Single edits to a nanobody modelled against a Sphingomonas protein

The target is a ketopantoate reductase C-terminal domain-containing protein from Sphingomonas, possibly one domain of it: MQQDGMLKARAELCERIDGLRAAIANGPIAGLCDKASDVRHLAQRYQLRPVADLAWKLEGRLARGERGPSVIDMLSLMREASENGRAAPHAASPSVAAASARVM

The starting binder is a 124-residue nanobody (VHH): QVQLVESGGGLVQAGGSLTLSCVASGRTLSSYTVGWFRQAPGKEREFVAAINRGGGSTNYADSVKGRFTISRDDAKNTVYLQMNSLKPEETAVYYCAATPISLSSFYEELFEYWGQGTQVTVSS

Folding the sequences together gives this model.
């Protein structure tokens, strides 16, 4: 994974998230879910786990027909995490997995 | 990153008051929206109050409006929840949580950082 590839991936994620946001008001549910799934898969490829996790939860809300403030806030958090967030650590990092500040 | 520690919980009689504190280390809370959530035994965790980043708006669950007040002291890197006129049904573990965006909805999945919680017990 080179630095240029990560910068390009983050830019593409932001662009796809912006497109999904623009489509929220009037897009069909299946199309919105497809766009969120595309974000999830791209984020997974580049190990941007916070973005992938949010996209997965967003897919569920969109599938139930939600389009209100919760969806908009999720898109905002996804965009912030794509632009400024960290990549996931190596699989099962003890410090991340053991962090007491994390709540499920 | 941000580590959050709640304090100020305890036992209080119905009608009483408590102040909860959420102290952050690692990073300043001024860049974060901070919320309080609570979880009563056998129930799902629910939103209580939040203060948006940058001296932003405050928001409250309907059940606590007029009785609870959230505030922040950025110099102490601390957010407070003043709880007045407490009711027995408000017995719960109270959690502080933070997120780096301004919010208009307050679901727990929107908050990235969480404290361990502090127990509040309101006796009848």
């Amino acid at each position: 994974m080179q630095q240029d590839g990560m910068l390009k991936a983050r830019a593409e994620l932001c662009e796809r998230i912006d497109g999904l946001r623009a489509a929220i008001a009037n897009g069909p549910i299946a199309g919105l879910c497809d766009k969120a799934s595309d974000v999830r898969h791209l984020a997974q490829r580049y190990q941007l786990r916070p973005v992938a996790d949010l996209a997965w939860k967003l897919e569920g809300r969109l599938a139930r027909g939600e389009r209100g403030p919760s969806v908009i806030d999720m898109l905002s958090l996804m965009r912030e995490a794509s632009e400024n967030g960290r990549a996931a650590p190596h699989a099962a990092s003890p410090s991340v997995a053991a962090a007491s500040a994390r709540v499920m | 990153q941000v580590q959050l520690v709640e304090s100020g919980g305890g036992l209080v009689q119905a009608g009483g008051s408590l102040t909860l504190s959420c102290v952050a280390s690692g990073r300043t809370l001024s860049s974060y929206t901070v919320g309080w959530f609570r979880q009563a035994p056998g129930k799902e965790r629910e939103f209580v109050a939040a203060i948006n980043r940058g001296g932003g708006s405050t928001n409250y669950a309907d059940s606590v409006k007029g009785r609870f007040t959230i505030s922040r002291d950025d110099a102490k890197n601390t957010v407070y929840l003043q709880m007045n006129s407490l009711k027995p049904e408000e017995t719960a573990v109270y959690y502080c949580a933070a997120t780096p965006i301004s919010l208009s909805s307050f679901y727990e999945e929107l908050f990235e950082y969480w404290g361990q919680g502090t127990q509040v017990t309101v006796s009848s």

The site is largely helical. Binder P100 and I101 rest against the target around L77 and E80, while binder L103, S104, S105 and L110 gather around target D73. Binder E109 and E112 form salt bridges with target R61 and R86, respectively. All these binder residues belong to CDR3, the third hypervariable loop, and numbering is sequential along each chain rather than by an antibody scheme.

The structures and binding effects described here are all computed, and none is measured. Each mutant carries one edit to the incumbent, the best design up to that point, and is compared with it.

The first mutant, T99D, shows a large fall in predicted affinity. Binder T99 in CDR3 only grazes target L77, and with aspartate there the complex cannot be modelled reliably. So faint a contact explains little, though a charge may be poorly tolerated beside the leucine or may disturb the loop.

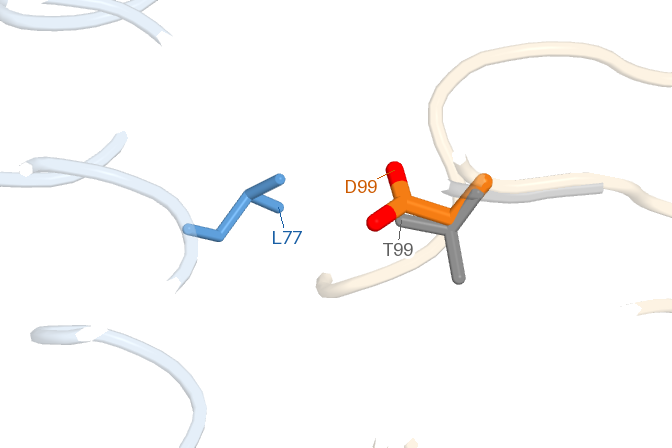
T99D near target L77, laid onto the earlier pose, with the old side chain gray, the new one orange and target residues blue. Throughout, dashed lines are the polar contacts of just the one model drawn; some don't hold up in repeat predictions, and the text doesn't count them.

With E112F, predicted affinity rises. The CDR3 glutamate gives up its salt bridge to target R86, the binder repositions, and the phenylalanine settles against target P50, L54, L77 and A81. These residues form a nonpolar patch, and covering it with an aromatic ring appears to be worth more than the lost ion pair. This mutant becomes the incumbent.

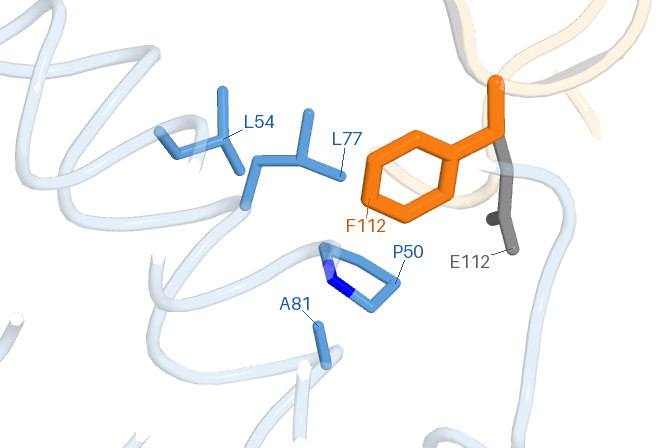
E112F with target P50, L54, L77 and A81, the old binder laid onto the new pose.

S105Y lowers predicted affinity sharply. The binder's serine lies against target P69 and S70 and hydrogen-bonds to target D73 through both backbone and side chain. The tyrosine mutant has no dependable binding geometry, which suggests that its ring is too large for this closely fitted spot.

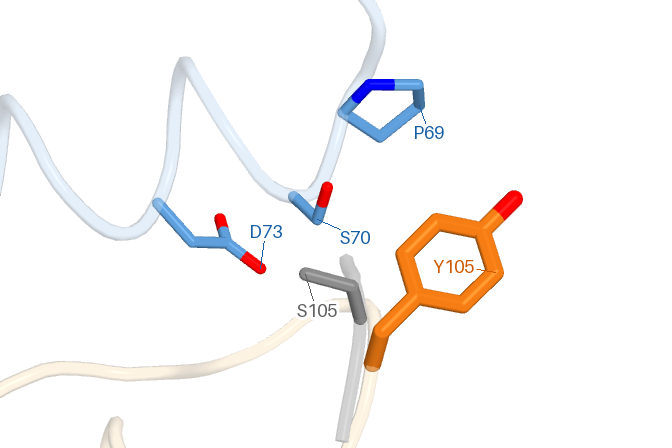
S105Y with target P69, S70 and D73.

S105N, at the same position, also brings a steep fall in predicted affinity, and its placement on the target is uncertain. Asparagine can donate hydrogen bonds, but it is longer than serine and probably cannot meet target D73 with the same geometry. Polarity alone does not seem sufficient.

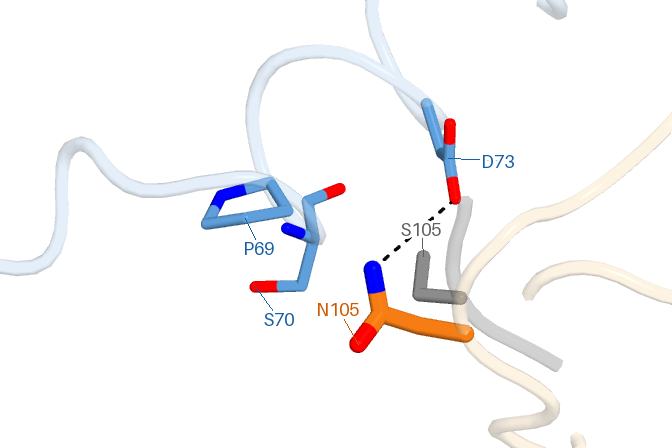
S105N beside target P69, S70 and D73.

For I101A, predicted affinity falls a long way. The CDR3 isoleucine covers target S76, L77 and E80 along one helix, whereas the alanine mutant yields no trustworthy complex. Trimming a branched hydrophobic side chain to a methyl group likely removes packing that holds the loop on that helix.

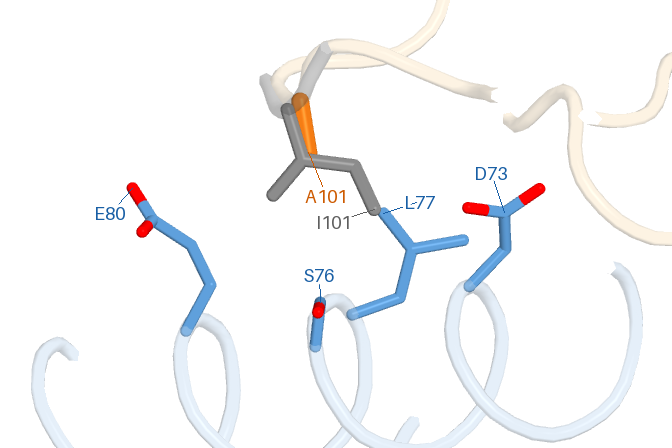
I101A with target D73, S76, L77 and E80.

Y113W produces a large rise in predicted affinity. The CDR3 tyrosine touches only target P89, while tryptophan extends across A87, A88 and P89, where a helix gives way to a loop. Its broader ring plausibly suits this run of small nonpolar residues. Binder P100 also gains contact with target A87, and binder R27 in CDR1 comes against target R86, an approach of like charges that is evidently tolerated. The new incumbent carries E112F and Y113W.

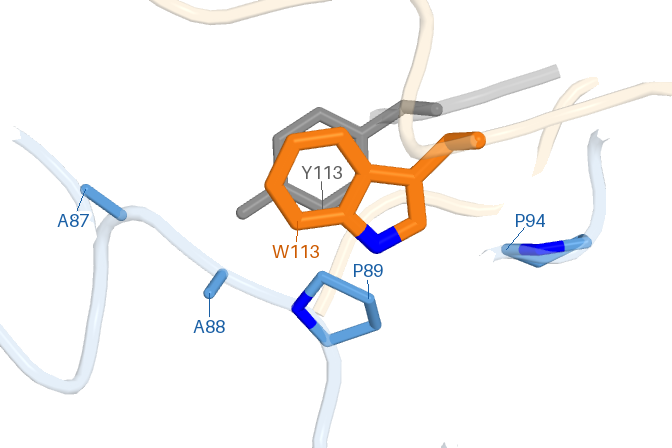
Y113W with target A87, A88, P89 and P94.

Predicted affinity falls heavily with P100L. Like the proline, leucine touches target L77 and E80, but it exchanges A87 for A81 and the binder sits differently. Binder R27, S105 and F112 lose their contacts with target R86, P69 and A87, respectively. Proline's compact, rigid ring may set a loop shape on which the wider interface depends.

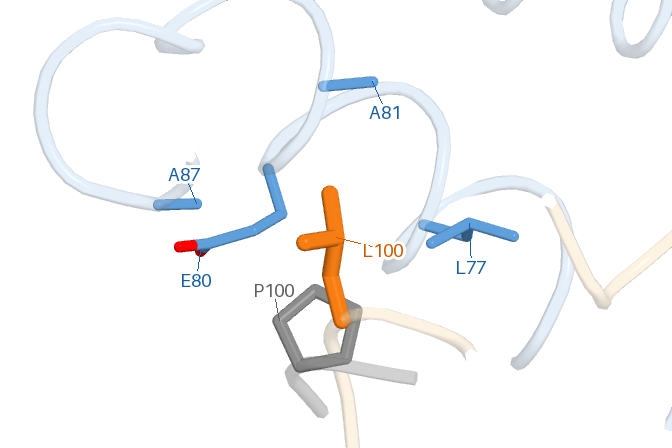
P100L with target L77, E80, A81 and A87.

The F111E mutant falls far below the incumbent in predicted affinity. Binder F111 in CDR3 merely brushes target S95, yet glutamate leaves the binding geometry unresolved. That contact does not account for the loss, and the ring may instead support the loop's own fold.

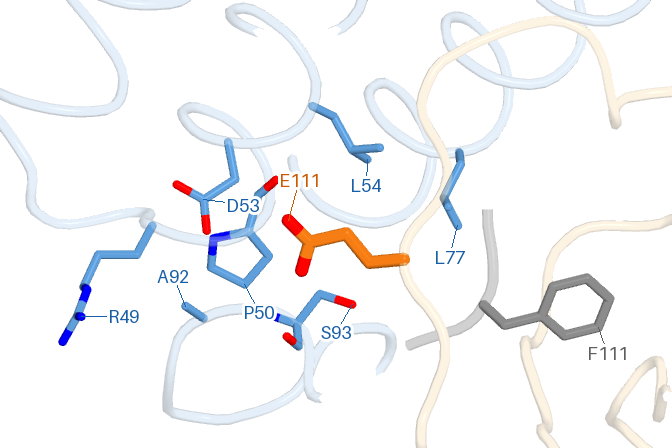
F111E laid onto the earlier pose, with target residues including P50, D53, L54 and L77.

F111N likewise causes a large fall in predicted affinity and gives no reliable complex. Because asparagine is neutral, charge alone cannot explain both results at this position. The likelier common cause is the loss of a large hydrophobic side chain.

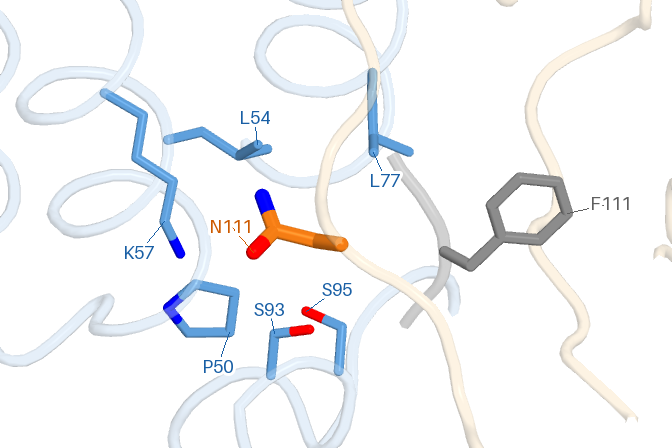
F111N laid onto the earlier pose, with target residues including L54, K57, L77 and S95.

With E109L, predicted affinity drops steeply. The binder's glutamate lies along target K57 and forms a salt bridge with target R61, so it faces a positively charged part of the helix. Leucine cannot pair with either charge, which probably explains why this mutant finds no settled position.

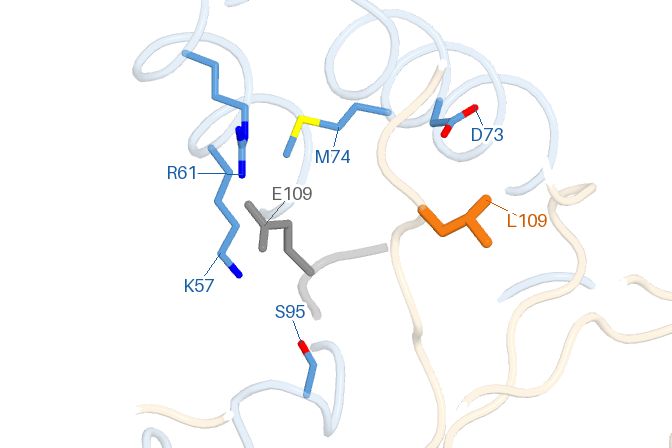
E109L laid onto the earlier pose, with target residues including K57 and R61.

A large fall in predicted affinity follows L110W. The CDR3 leucine fits against target D73 and M74, and with tryptophan the complex is no longer modelled with confidence. Both side chains are hydrophobic, so size or shape is the likely problem, with too little room here for a rigid double ring.

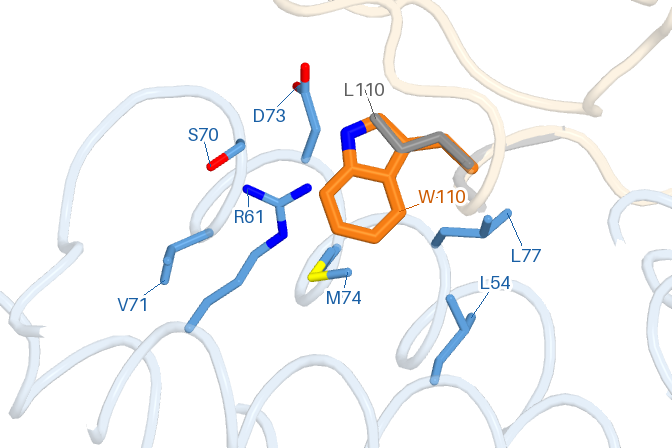
L110W laid onto the earlier pose, with target residues including L54, D73, M74 and L77.

L103M is a conservative edit, and predicted affinity falls markedly. Binder L103 rests against target D73, but the methionine mutant cannot be placed reliably. The contacts offer no clear reason, although a flexible, unbranched chain may brace the loop less well than leucine.

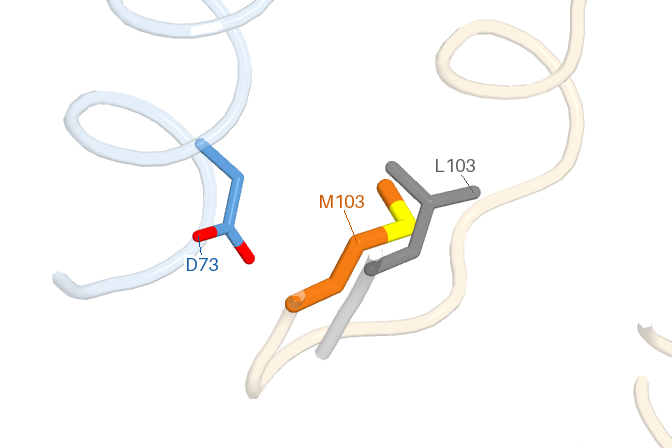
L103M beside target D73.

S104D sends predicted affinity down by a wide margin. The binder's serine hydrogen-bonds to target D73 through backbone and side chain, whereas aspartate makes a salt bridge with target K57 in a rearranged complex. Binder E108 gains contact with target P94, but binder R27, P100 and S105 part from target R86, A87 and P69, respectively. Repulsion from D73 probably drives the movement, and the new salt bridge does not compensate.

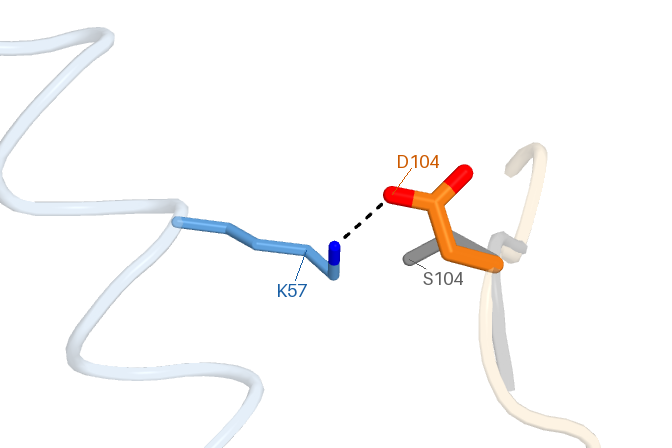
S104D with target K57, the old binder laid onto the new pose.

S105Y, now made on the incumbent that carries W113, again gives a large fall in predicted affinity. This time the complex can be interpreted. Tyrosine keeps the contact with target P69 and the backbone bond to D73, but loses the S70 contact and the side-chain bond to D73. Binder S104 also loses its side-chain bond to D73, while binder L110 gains contact with target L77. The ring appears to disrupt its neighbour's hydrogen bonding as well as its own.

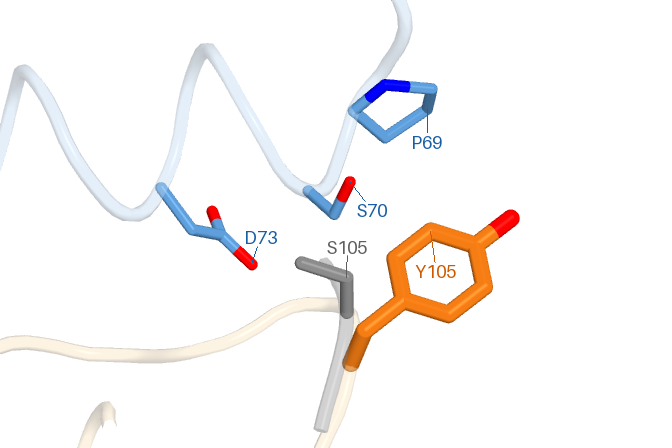
S105Y shown with target P69, S70 and D73.

For S105F, predicted affinity falls substantially and no credible binding geometry emerges. Phenylalanine has nearly the bulk of tyrosine and no hydroxyl to offer target D73, so the result fits a need for a small hydrogen-bond donor.

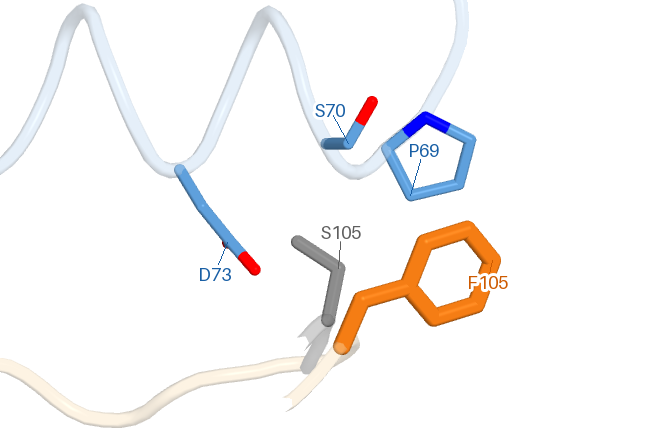
S105F with target P69, S70 and D73.

Repeating S105N on the present incumbent also lowers predicted affinity greatly, again without a dependable complex. The gain from binder W113 does not make this position more forgiving, and every replacement tried here is larger than serine.

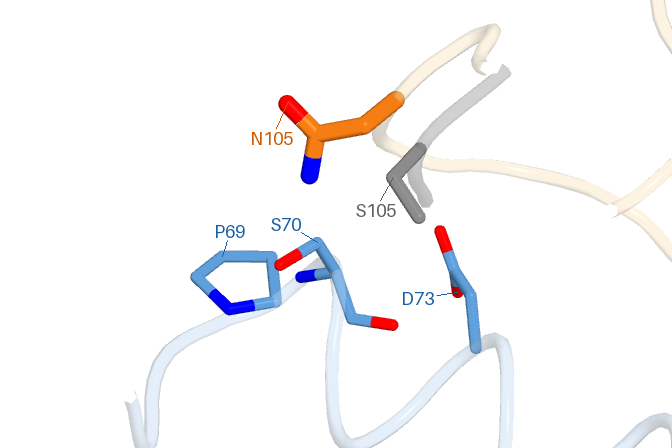
S105N shown with target P69, S70 and D73.

With T99E, predicted affinity falls far and the binder's placement is uncertain. Glutamate reaches further than the aspartate tried earlier but fares similarly. Threonine's marginal contact with target L77 explains neither result, and the shared negative charge or the loss of threonine's branched shape could be responsible.

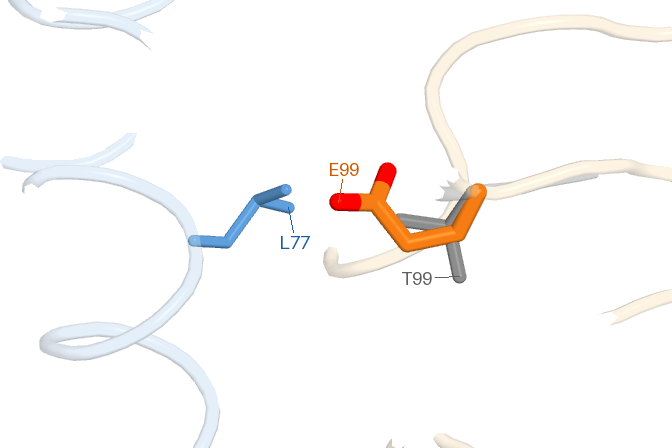
T99E near target L77, laid onto the earlier pose.

Y107D raises predicted affinity. In the incumbent, the CDR3 tyrosine simply leans on target S70. Aspartate hydrogen-bonds to that serine and adds a salt bridge to target R61, and binder W114 in the framework gains contact with target A99. A short acidic side chain seems a better match than a ring for this polar, basic spot. Y107D joins E112F and Y113W in the incumbent.

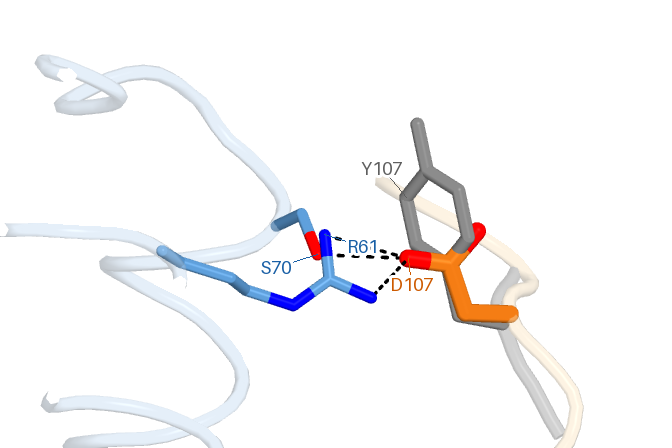
Y107D with target R61 and S70.

E108D leaves predicted affinity essentially unchanged. The CDR3 glutamate has no persistent target contact, and aspartate only skims target R102, while binder D107 loses its hydrogen bond to target S70. The position appears peripheral enough to accept either acid, and the edit is not carried forward.

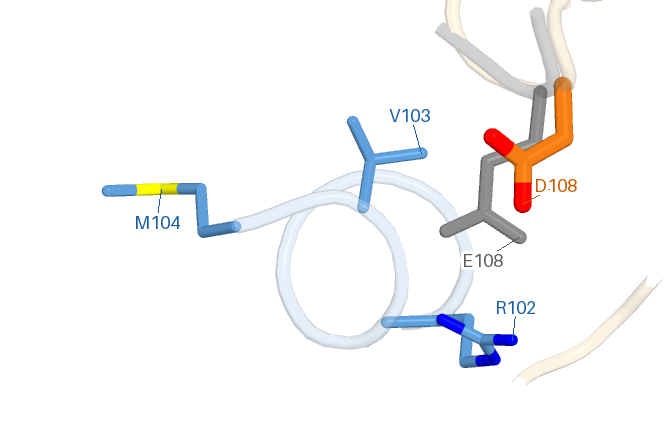
E108D with target R102, V103 and M104.

The best design overall carries Y107D, E112F and Y113W. Its predicted affinity is far above that of the starting nanobody, and its interface is modelled with confidence.

Final sequence: QVQLVESGGGLVQAGGSLTLSCVASGRTLSSYTVGWFRQAPGKEREFVAAINRGGGSTNYADSVKGRFTISRDDAKNTVYLQMNSLKPEETAVYYCAATPISLSSFDEELFFWWGQGTQVTVSS

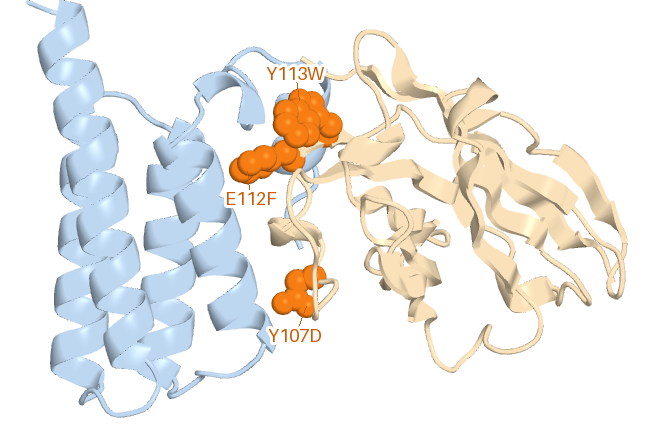
The whole final complex, with the target pale blue, the binder pale orange and side chains that differ from the start as orange spheres.

The predictions favor a binder that matches three kinds of surface on this target, chiefly through CDR3. On the nonpolar surface, they favor phenylalanine at binder position 112 against target P50, L54, L77 and A81, and tryptophan at 113 across target A87, A88 and P89, which F112 also reaches in the final complex. Binder P100 and I101 supply compact hydrophobic packing around target L77 and E80. On the basic surface, they favor acids, with binder D107 and E109 both pairing with target R61. Around target D73, they favor serines at binder 104 and 105, flanked by leucines at 103 and 110. In the final complex, S105 bonds to D73 through backbone and side chain, and S104 through its backbone.

The predictions disfavor larger side chains at binder 100, 105 and 110, methionine at 103, trimming I101, an acid at 104 next to target D73, and removing the charge at 109. They also disfavor acids at binder 99 and polar replacements for binder F111, even though the original residues hardly contact the target. Aromatic bulk is favored where the target offers a broad nonpolar patch, and added negative charge where it can reach target R61 without displacing the loop from D73.